# Substitutions in a nanobody against a surface-adhesin protein E-like domain

The target is a surface-adhesin protein E-like domain-containing protein from Caulobacteraceae.

Target sequence: MRPAAAALIAIATVASSGLASAQSSYLWEELGSSDGMTVSYNPLTVRHTDGQVSFLEKVSFASPVPISNGKKMSYYTVEMTIACAADTYAHANYTVYGGDGDVIPNVQDPTPAGMNPIPPEGAPIAFKAKFCK

Starting nanobody, numbered sequentially along the chain: QVQLVESGGGLVQAGGSLRLSCAASGFDVSVWRMEWYRQAPGKEREGVAALLPGGHGTRYADSVKGRFTISRDNAKNTVYLQMNSLKPEDTAVYYCNVSHGFSSGSSDTYWGQGTQVTVSA

Predicted starting complex, target first:
């Protein structure tokens, strides 16, 4: 069926449910998915300052990832900064969440701090293409 | 502090087997993308195998498919590379790394000192 779950929702008032779906998708815009992981960002957090762009990134897992403390990670958020001319990026303020949206504390960020070269593949190069002219 | 220590390399005859270990500290190996890379003399570092975040599977370079197996032991916080049917062209220094990302070869990662694998005819 063409409009699957929205079959019982009229265009205007269905758009009230469809608007809710469209409005909740506005919170997180998908960049892409691979291997059970989806990368998104929050458009309302995008800032352009002195040739840099920063935004909140979310990575969601199709299957919750077991953690050694007995909890399961459903997604994490991280502040991304891209320096367009320098071709570098950084992550900061990394937060891990369970399926109910509760913060899971004490999950270590495995990546080095500071500005690092943007790799030829992956999320940082895709964000560069999106935000750097 | 994140640290990755590779071990288990050595000299082995063609057709033989080795198991490499990557002991990790400062993060949970079950949570993140773990990879093995190798670098032969005079060549660029290349991806060999990847272990995706828990439950999302594995990836292999075409040159090692069917011969190498990546795995992990969460209790020991250690990732392994089982290398079977070894060939002289597998001779290289082998490195492990960790990343958030989807792709191999990420520069946003920690690298260890590596472990030498030498496969003789």
């Amino acid at each position: 069926m063409r409009p699957a779950a929205a079959a019982l929702i009229a265009i205007a008032t269905v758009a009230s449910s469809g608007l809710a779906s469209a409005q909740s998708s506005y919170l997180w815009e998908e960049l892409g998915s691979s291997d059970g992981m989806t990368v998104s960002y929050n458009p309302l957090t995008v800032r352009h300052t002195d040739g840099q762009v920063s935004f909140l990134e979310k990575v969601s897992f199709a299957s919750p990832v077991p953690i050694s403390n007995g909890k399961k990670m459903s997604y994490y958020t991280v502040e991304m900064t891209i320096a367009c001319a320098a071709d570098t990026y950084a992550h900061a303020n990394y937060t891990v969440y369970g399926g109910d949206g509760d913060v899971i504390p004490n999950v270590q960020d495995p990546t080095p701090a500071g500005m690092n070269p943007i790799p030829p593949e992956g999320a940082p190069i895709a964000f560069k293409a999106k935000f750097c002219k | 502090q994140v640290q990755l220590v590779e071990s288990g390399g050595g000299l082995v005859q063609a057709g033989g087997s080795l198991r490499l270990s990557c002991a990790a500290s400062g993060f949970d190996v079950s949570v993140w993308r773990m990879e093995w890379y190798r670098q032969a003399p005079g060549k660029e570092r290349e991806g060999v195998a990847a272990l995706l975040p828990g439950g999302h599977g594995t990836r292999y370079a075409d040159s090692v498919k069917g011969r190498f197996t990546i795995s992990r032991d969460n209790a020991k916080n250690t990732v392994y590379l089982q290398m079977n049917s070894l060939k002289p062209e597998d001779t290289a220094v082998y490195y492990c790394n960790v990343s958030h990302g989807f792709s191999s070869g990420s520069s946003d990662t920690y690298w260890g000192q590596g472990t030498q694998v030498t496969v003789s005819a």

All complexes are computed models, and the binding outcomes drawn from them are predictions rather than measurements.

## 1. H100->W

Binder H100, in CDR3, lies against target Y76, Y94, P110 and T111 and hydrogen-bonds to D109. Computed against the baseline, here the starting nanobody, H100->W is strongly negative for binding. No reliable pose emerges. The larger indole probably cannot reproduce histidine's fit and polar contact.

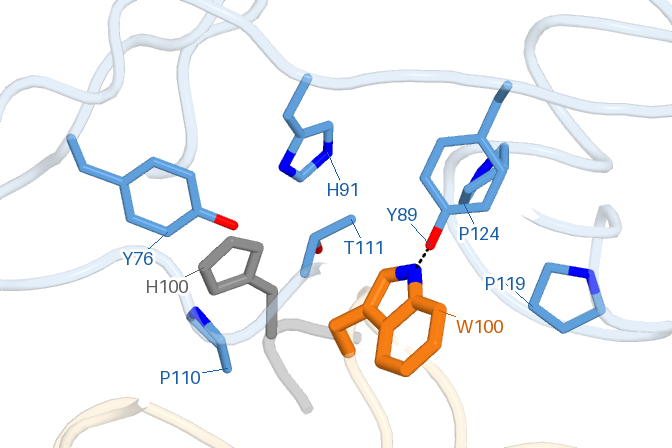
H100->W, with the old side chain gray, the new one orange, and target residues including Y76, P110 and T111 blue. Here and below, any dashes link polar atoms that lie close in one sampled model; the discussion ignores those that don't recur across predictions.

## 2. D28->T and S107->E

Binder D28 in CDR1 hydrogen-bonds to target S68, and binder S107 in CDR3 to the backbone of target P117. Once D28->T and S107->E are introduced, the nanobody is predicted to bind far more weakly. It cannot be placed with confidence. Disrupted hydrogen bonding at either site could be responsible.

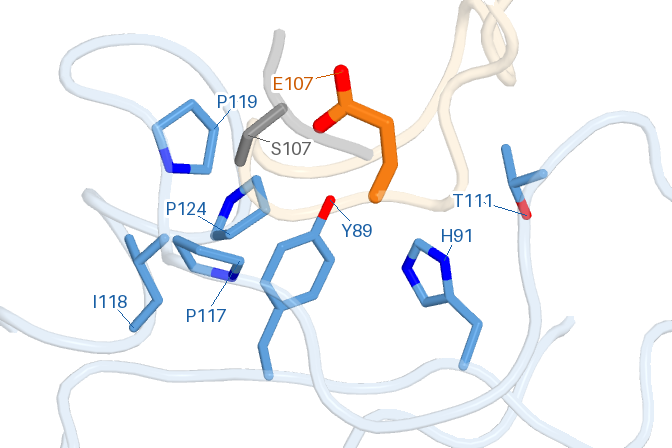
S107->E, laid onto the earlier pose, near target Y89, P117 and P119.

## 3. H100->W and S107->A

This round pairs H100->W, beside target Y76 and D109, with S107->A, which removes the hydroxyl near target P117. Modeling places the pair far below the baseline. The binding geometry is uncertain, and since tryptophan alone has a similar effect, alanine's contribution is unknown.

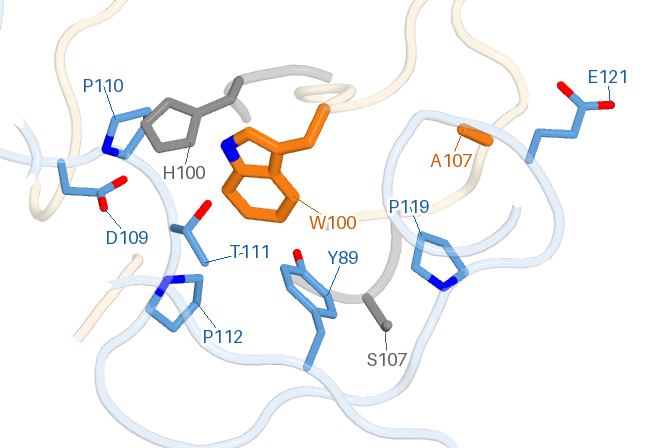
H100->W and S107->A near target D109, T111 and P119.

## 4. G55->Q and S103->T

Binder G55 in CDR2 has no persistent target contact, while S103 in CDR3 grazes target E121 and G122. After G55->Q and S103->T, the binder shows a predicted gain in affinity, and both enter the baseline. Q55 still has no steady partner, and T103 brushes target A123 and P124. These light contacts do not explain the gain or assign it to either substitution.

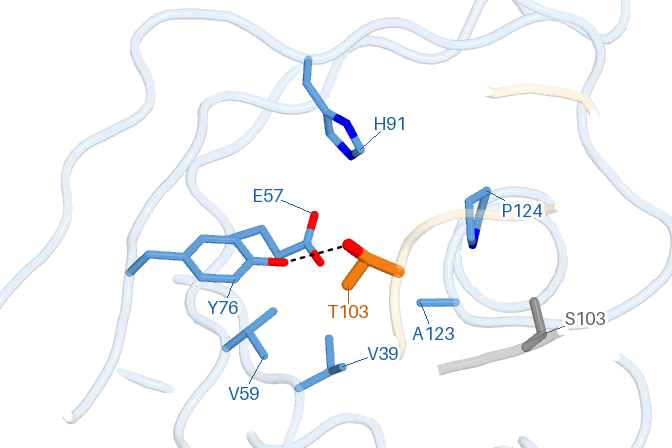
S103->T near target A123 and P124, with the old binder laid onto the new pose.

## 5. F27->Y

Binder F27 in CDR1 rests against target Q108 and P110. For F27->Y, the predicted verdict is strongly unfavorable. Y27 keeps only P110, and the binder shifts. Its S30 gains a hydrogen bond to the backbone of target P66, but its V2, S107 and D108 lose interactions with target P110, P117 and Y89, respectively. The added hydroxyl may be hard to accommodate against this loop.

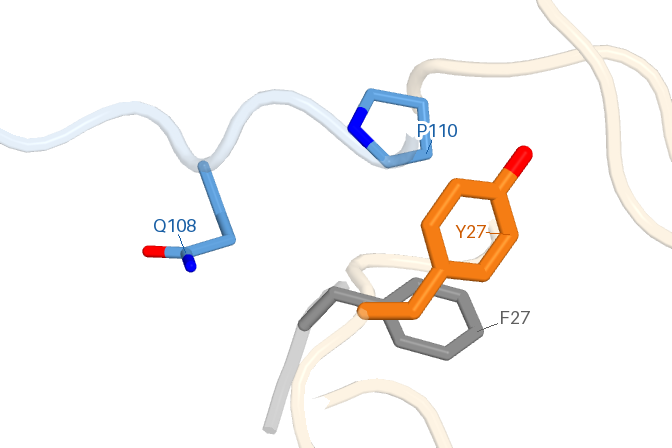
F27->Y beside target Q108 and P110.

## 6. T103->H

Binder T103 lightly touches A123 and P124 in a target helix. In the model, T103->H is a non-event for binding, and threonine stays. H103 packs against target P124, while binder H100 trades packing with target Y76 for a hydrogen bond to T111. These changes may offset each other.

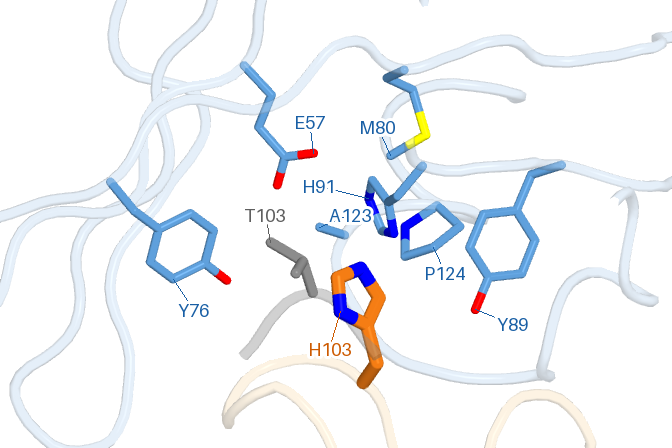
T103->H near target H91, A123 and P124.

## 7. S99->V

Binder S99 in CDR3 skims target P110 and T111. Computed against the baseline, S99->V is negative for binding. V99 makes no lasting target contact, although the backbone of binder G101 gains a hydrogen bond to target Y76. The contacts leave the loss unexplained; a branched side chain may disturb the base of CDR3.

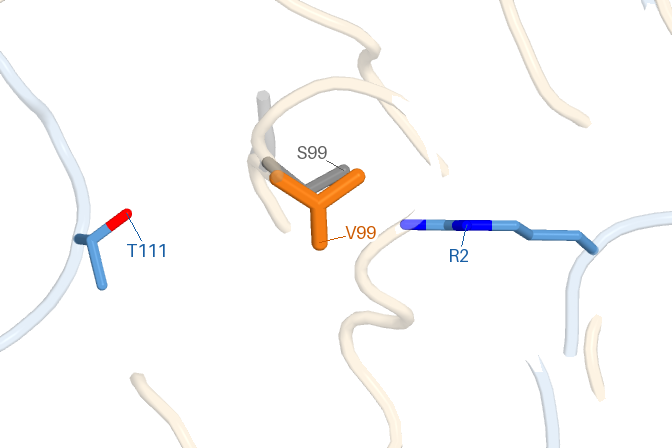
S99->V with target R2 and T111.

## 8. F27->Y and T103->I

Binder F27 meets target Q108 and P110, and binder T103 grazes target A123 and P124. With F27->Y and T103->I introduced, the nanobody is expected to be a much weaker binder. The model yields no dependable pose. Tyrosine is the likelier cause, given round 5.

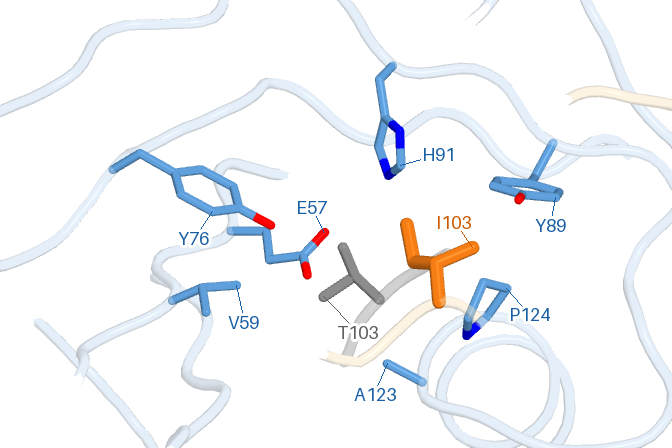
T103->I, laid onto the earlier pose, near target H91, A123 and P124.

## 9. S99->I and D108->V

Binder S99 skims target P110 and T111. Also in CDR3, binder D108 hydrogen-bonds to target Y89 and N116 and packs against Y89 and T111. The prediction puts S99->I with D108->V far below the baseline.

In the shifted pose, I99 has no steady contact, V108 only brushes target P112, and binder H100 loses its hydrogen bond to target D109. Valine cannot replace the carboxylate's hydrogen bonds, and branching at position 99 may add to the cost.

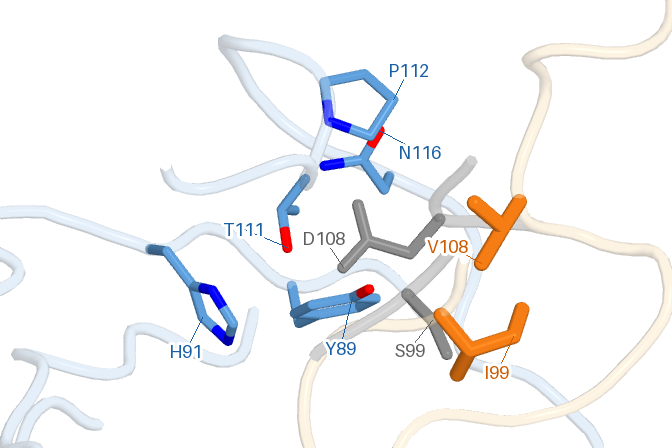
D108->V and S99->I near target Y89, T111, P112 and N116.

## 10. F102->V and T103->V

In CDR3, binder F102 covers target S33, S34, M37 and V39, while its neighbor T103 grazes target A123 and P124. After F102->V and T103->V, predicted affinity is on a par with the baseline, so neither is kept. V102 contacts target M37, V39 and V59 and forms a backbone hydrogen bond with A123. Binder V103 rests on target P124. These additions may compensate for the missing ring.

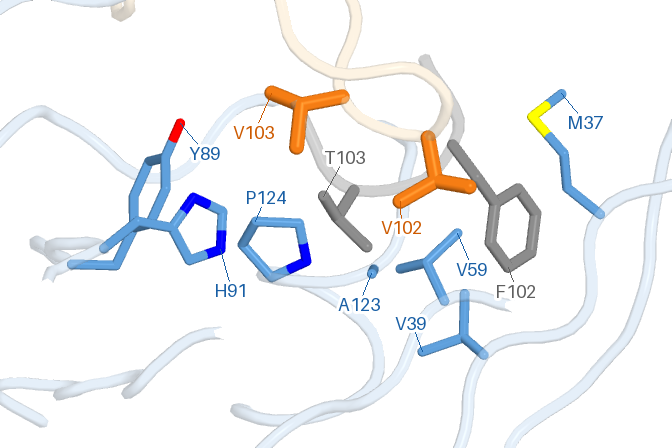
F102->V and T103->V near target M37, V39, V59 and P124.

## 11. H100->K and S106->D

Binder H100 sits among target Y76, Y94, P110 and T111 and hydrogen-bonds to D109. Binder S106 in CDR3 has no stable contact. For H100->K with S106->D, the computed verdict is favorable, and both are carried forward.

K100 forms a salt bridge with target D109 and hydrogen bonds with H91, T111 and, through its own backbone, Y76. It still packs against target Y76, Y94 and P110. Lysine's flexible chain and charged tip plausibly suit this aromatic and acidic site. Binder D106 finds no steady partner, but its contribution cannot be excluded.

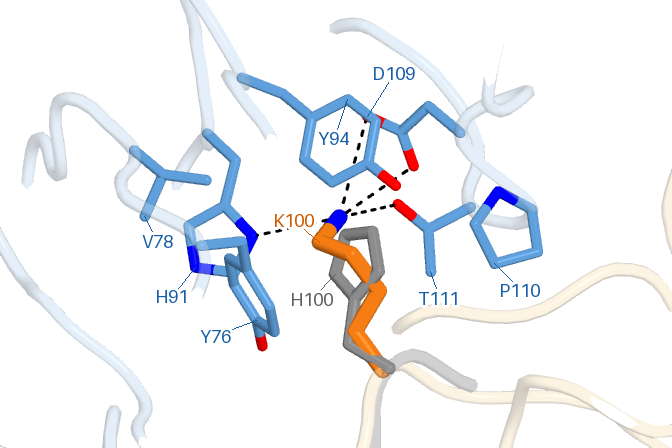
H100->K among target Y76, H91, Y94, D109 and T111.

## 12. K100->W and S107->A

Binder K100 holds the salt bridge to target D109, and binder S107 contacts target P117 and hydrogen-bonds to its backbone. Modeling ranks K100->W with S107->A far below the baseline. The binder moves, with W100 against target M80, H91 and T111, and A107 against target P119. Both the salt bridge and the P117 hydrogen bond disappear, and the new contacts apparently cannot make up for them.

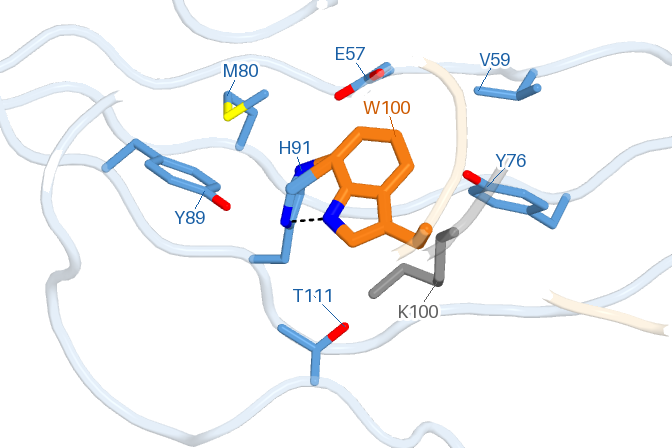
K100->W near target M80, H91 and T111.

## 13. F27->L and S30->P

In CDR1, binder F27 rests on target P110, and binder S30 grazes target V65 and P66. Together, F27->L and S30->P amount to a large predicted loss for binding. No trustworthy arrangement is found. Leucine gives up aromatic packing against the target's proline, and the new proline restricts the CDR1 backbone; either could be the cause.

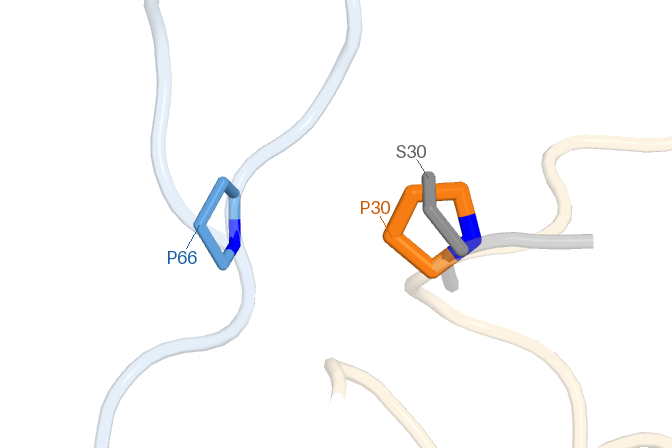
S30->P, laid onto the earlier pose, beside target P66.

## 14. S30->Q and G101->D

Binder S30 lightly touches target V65 and P66, and binder G101 in CDR3 just reaches target M37. Computed against the baseline, S30->Q with G101->D is positive for binding, and both are retained.

The pose changes. Q30 packs against target P66, while D101 lies against target Y89, H91 and P124, despite the like charge of nearby target E57. Binder D28 and W32 gain hydrogen bonds to the backbones of target S68 and Q108, respectively, though W32 leaves target M73 and Y76. The new contacts may outweigh the repulsion, but neither substitution can be credited alone.

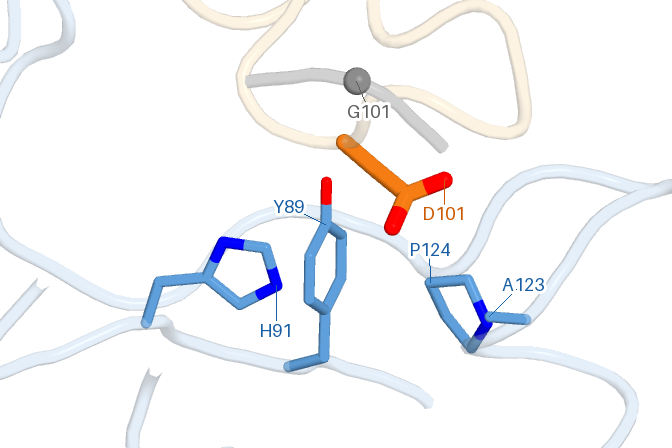
G101->D near target Y89, H91 and P124, with the old binder laid onto the new pose.

## 15. Q30->S and K100->F

Binder Q30 rests on target P66. Binder K100 now lies along target Y89, H91, T111 and N116 and hydrogen-bonds to the backbones of P112 and G114. Once Q30->S and K100->F are introduced, predicted binding becomes far weaker. No pose is well supported. Earlier baselines tolerate S30, so suspicion falls on phenylalanine, whose ring cannot donate lysine's hydrogen bonds.

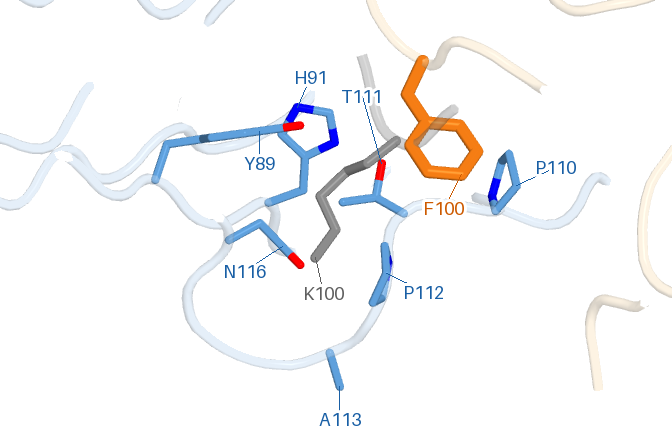
K100->F near target Y89, H91, P112 and N116.

## 16. T109->G

Binder T109, late in CDR3, makes glancing contact with target T111, P112 and N116. The model places T109->G above the baseline, and it is adopted. G109 still grazes T111 and P112. Binder D101 gains a hydrogen bond to target H91, and binder D106 moves from target Y89 and N116 to P120. Glycine's flexibility may let the loop settle more favorably.

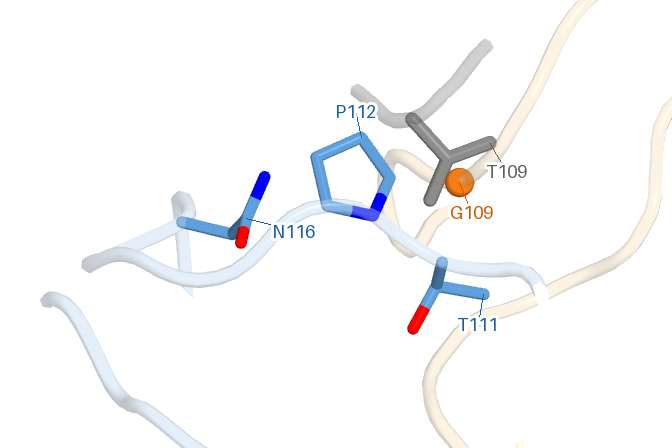
T109->G beside target T111, P112 and N116.

## 17. F102->Y and D106->G

Binder F102 now sits among target F61, Y76 and Y94, and binder D106 leans on target P120. After F102->Y and D106->G, the binder shows a predicted loss in affinity. Y102 keeps the same aromatic neighbors, but G106 has no steady contact, and binder K100 loses its hydrogen bond to target G114. A poorly accommodated hydroxyl or a looser loop could account for this.

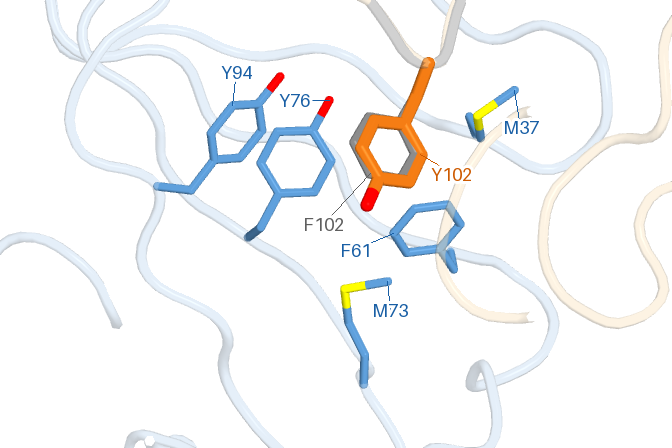
F102->Y among target F61, Y76 and Y94.

## 18. D106->M and D108->Y

Binder D106 and D108 lie against target P120 and N116, respectively. For D106->M with D108->Y, the predicted verdict is neutral, and the baseline stands. Both contacts persist, and Y108 also reaches target P117. In this pose, neither position appears to require a negative charge.

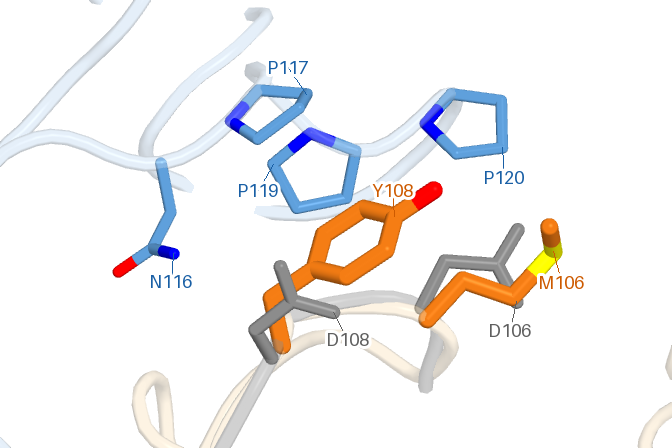
D108->Y and D106->M near target N116, P117 and P120.

## What the predictions favor

The best design comes from round 16 and is predicted to bind far better than the start, with a confidently modeled interface. It carries S30->Q, G55->Q, H100->K, G101->D, S103->T, S106->D and T109->G.

Final sequence: QVQLVESGGGLVQAGGSLRLSCAASGFDVQVWRMEWYRQAPGKEREGVAALLPGQHGTRYADSVKGRFTISRDNAKNTVYLQMNSLKPEDTAVYYCNVSKDFTSGDSDGYWGQGTQVTVSA

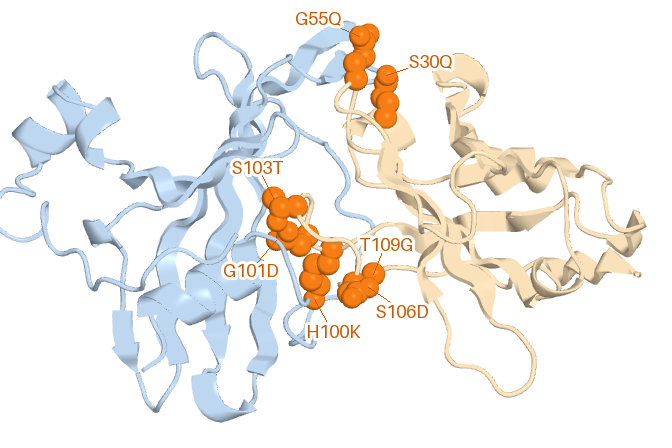
The whole final complex, with the target pale blue, the binder pale orange, and side chains that differ from the start as orange spheres.

In CDR3, the predictions favor a long, flexible hydrogen-bond donor at position 100, where lysine packs against target Y89 and H91 and bonds to P112, G114 and N116. Beside it, binder D101 hydrogen-bonds to target H91, and hydrophobic F102 meets target F61, Y76 and Y94. Small residues suit the loop's ends: serine at 99 and glycine at 109. Binder positions 103, 106 and 108 accept some variety, though tolerance may depend on the pose.

In CDR1, the favored design sets F27 and W32 against target P110, hydrogen-bonds D28 to target S68, and rests Q30 on target P66. In CDR2, binder P53 and H56 contact target F61, and binder R59 forms a salt bridge with target D35, although these positions are untested.

The predictions argue against large aromatic side chains at binder position 100, tyrosine at 27, and branched hydrophobic residues at 99. They favor keeping aromatic packing around target P110 while offering polar partners to target H91 and the loop from P112 to N116.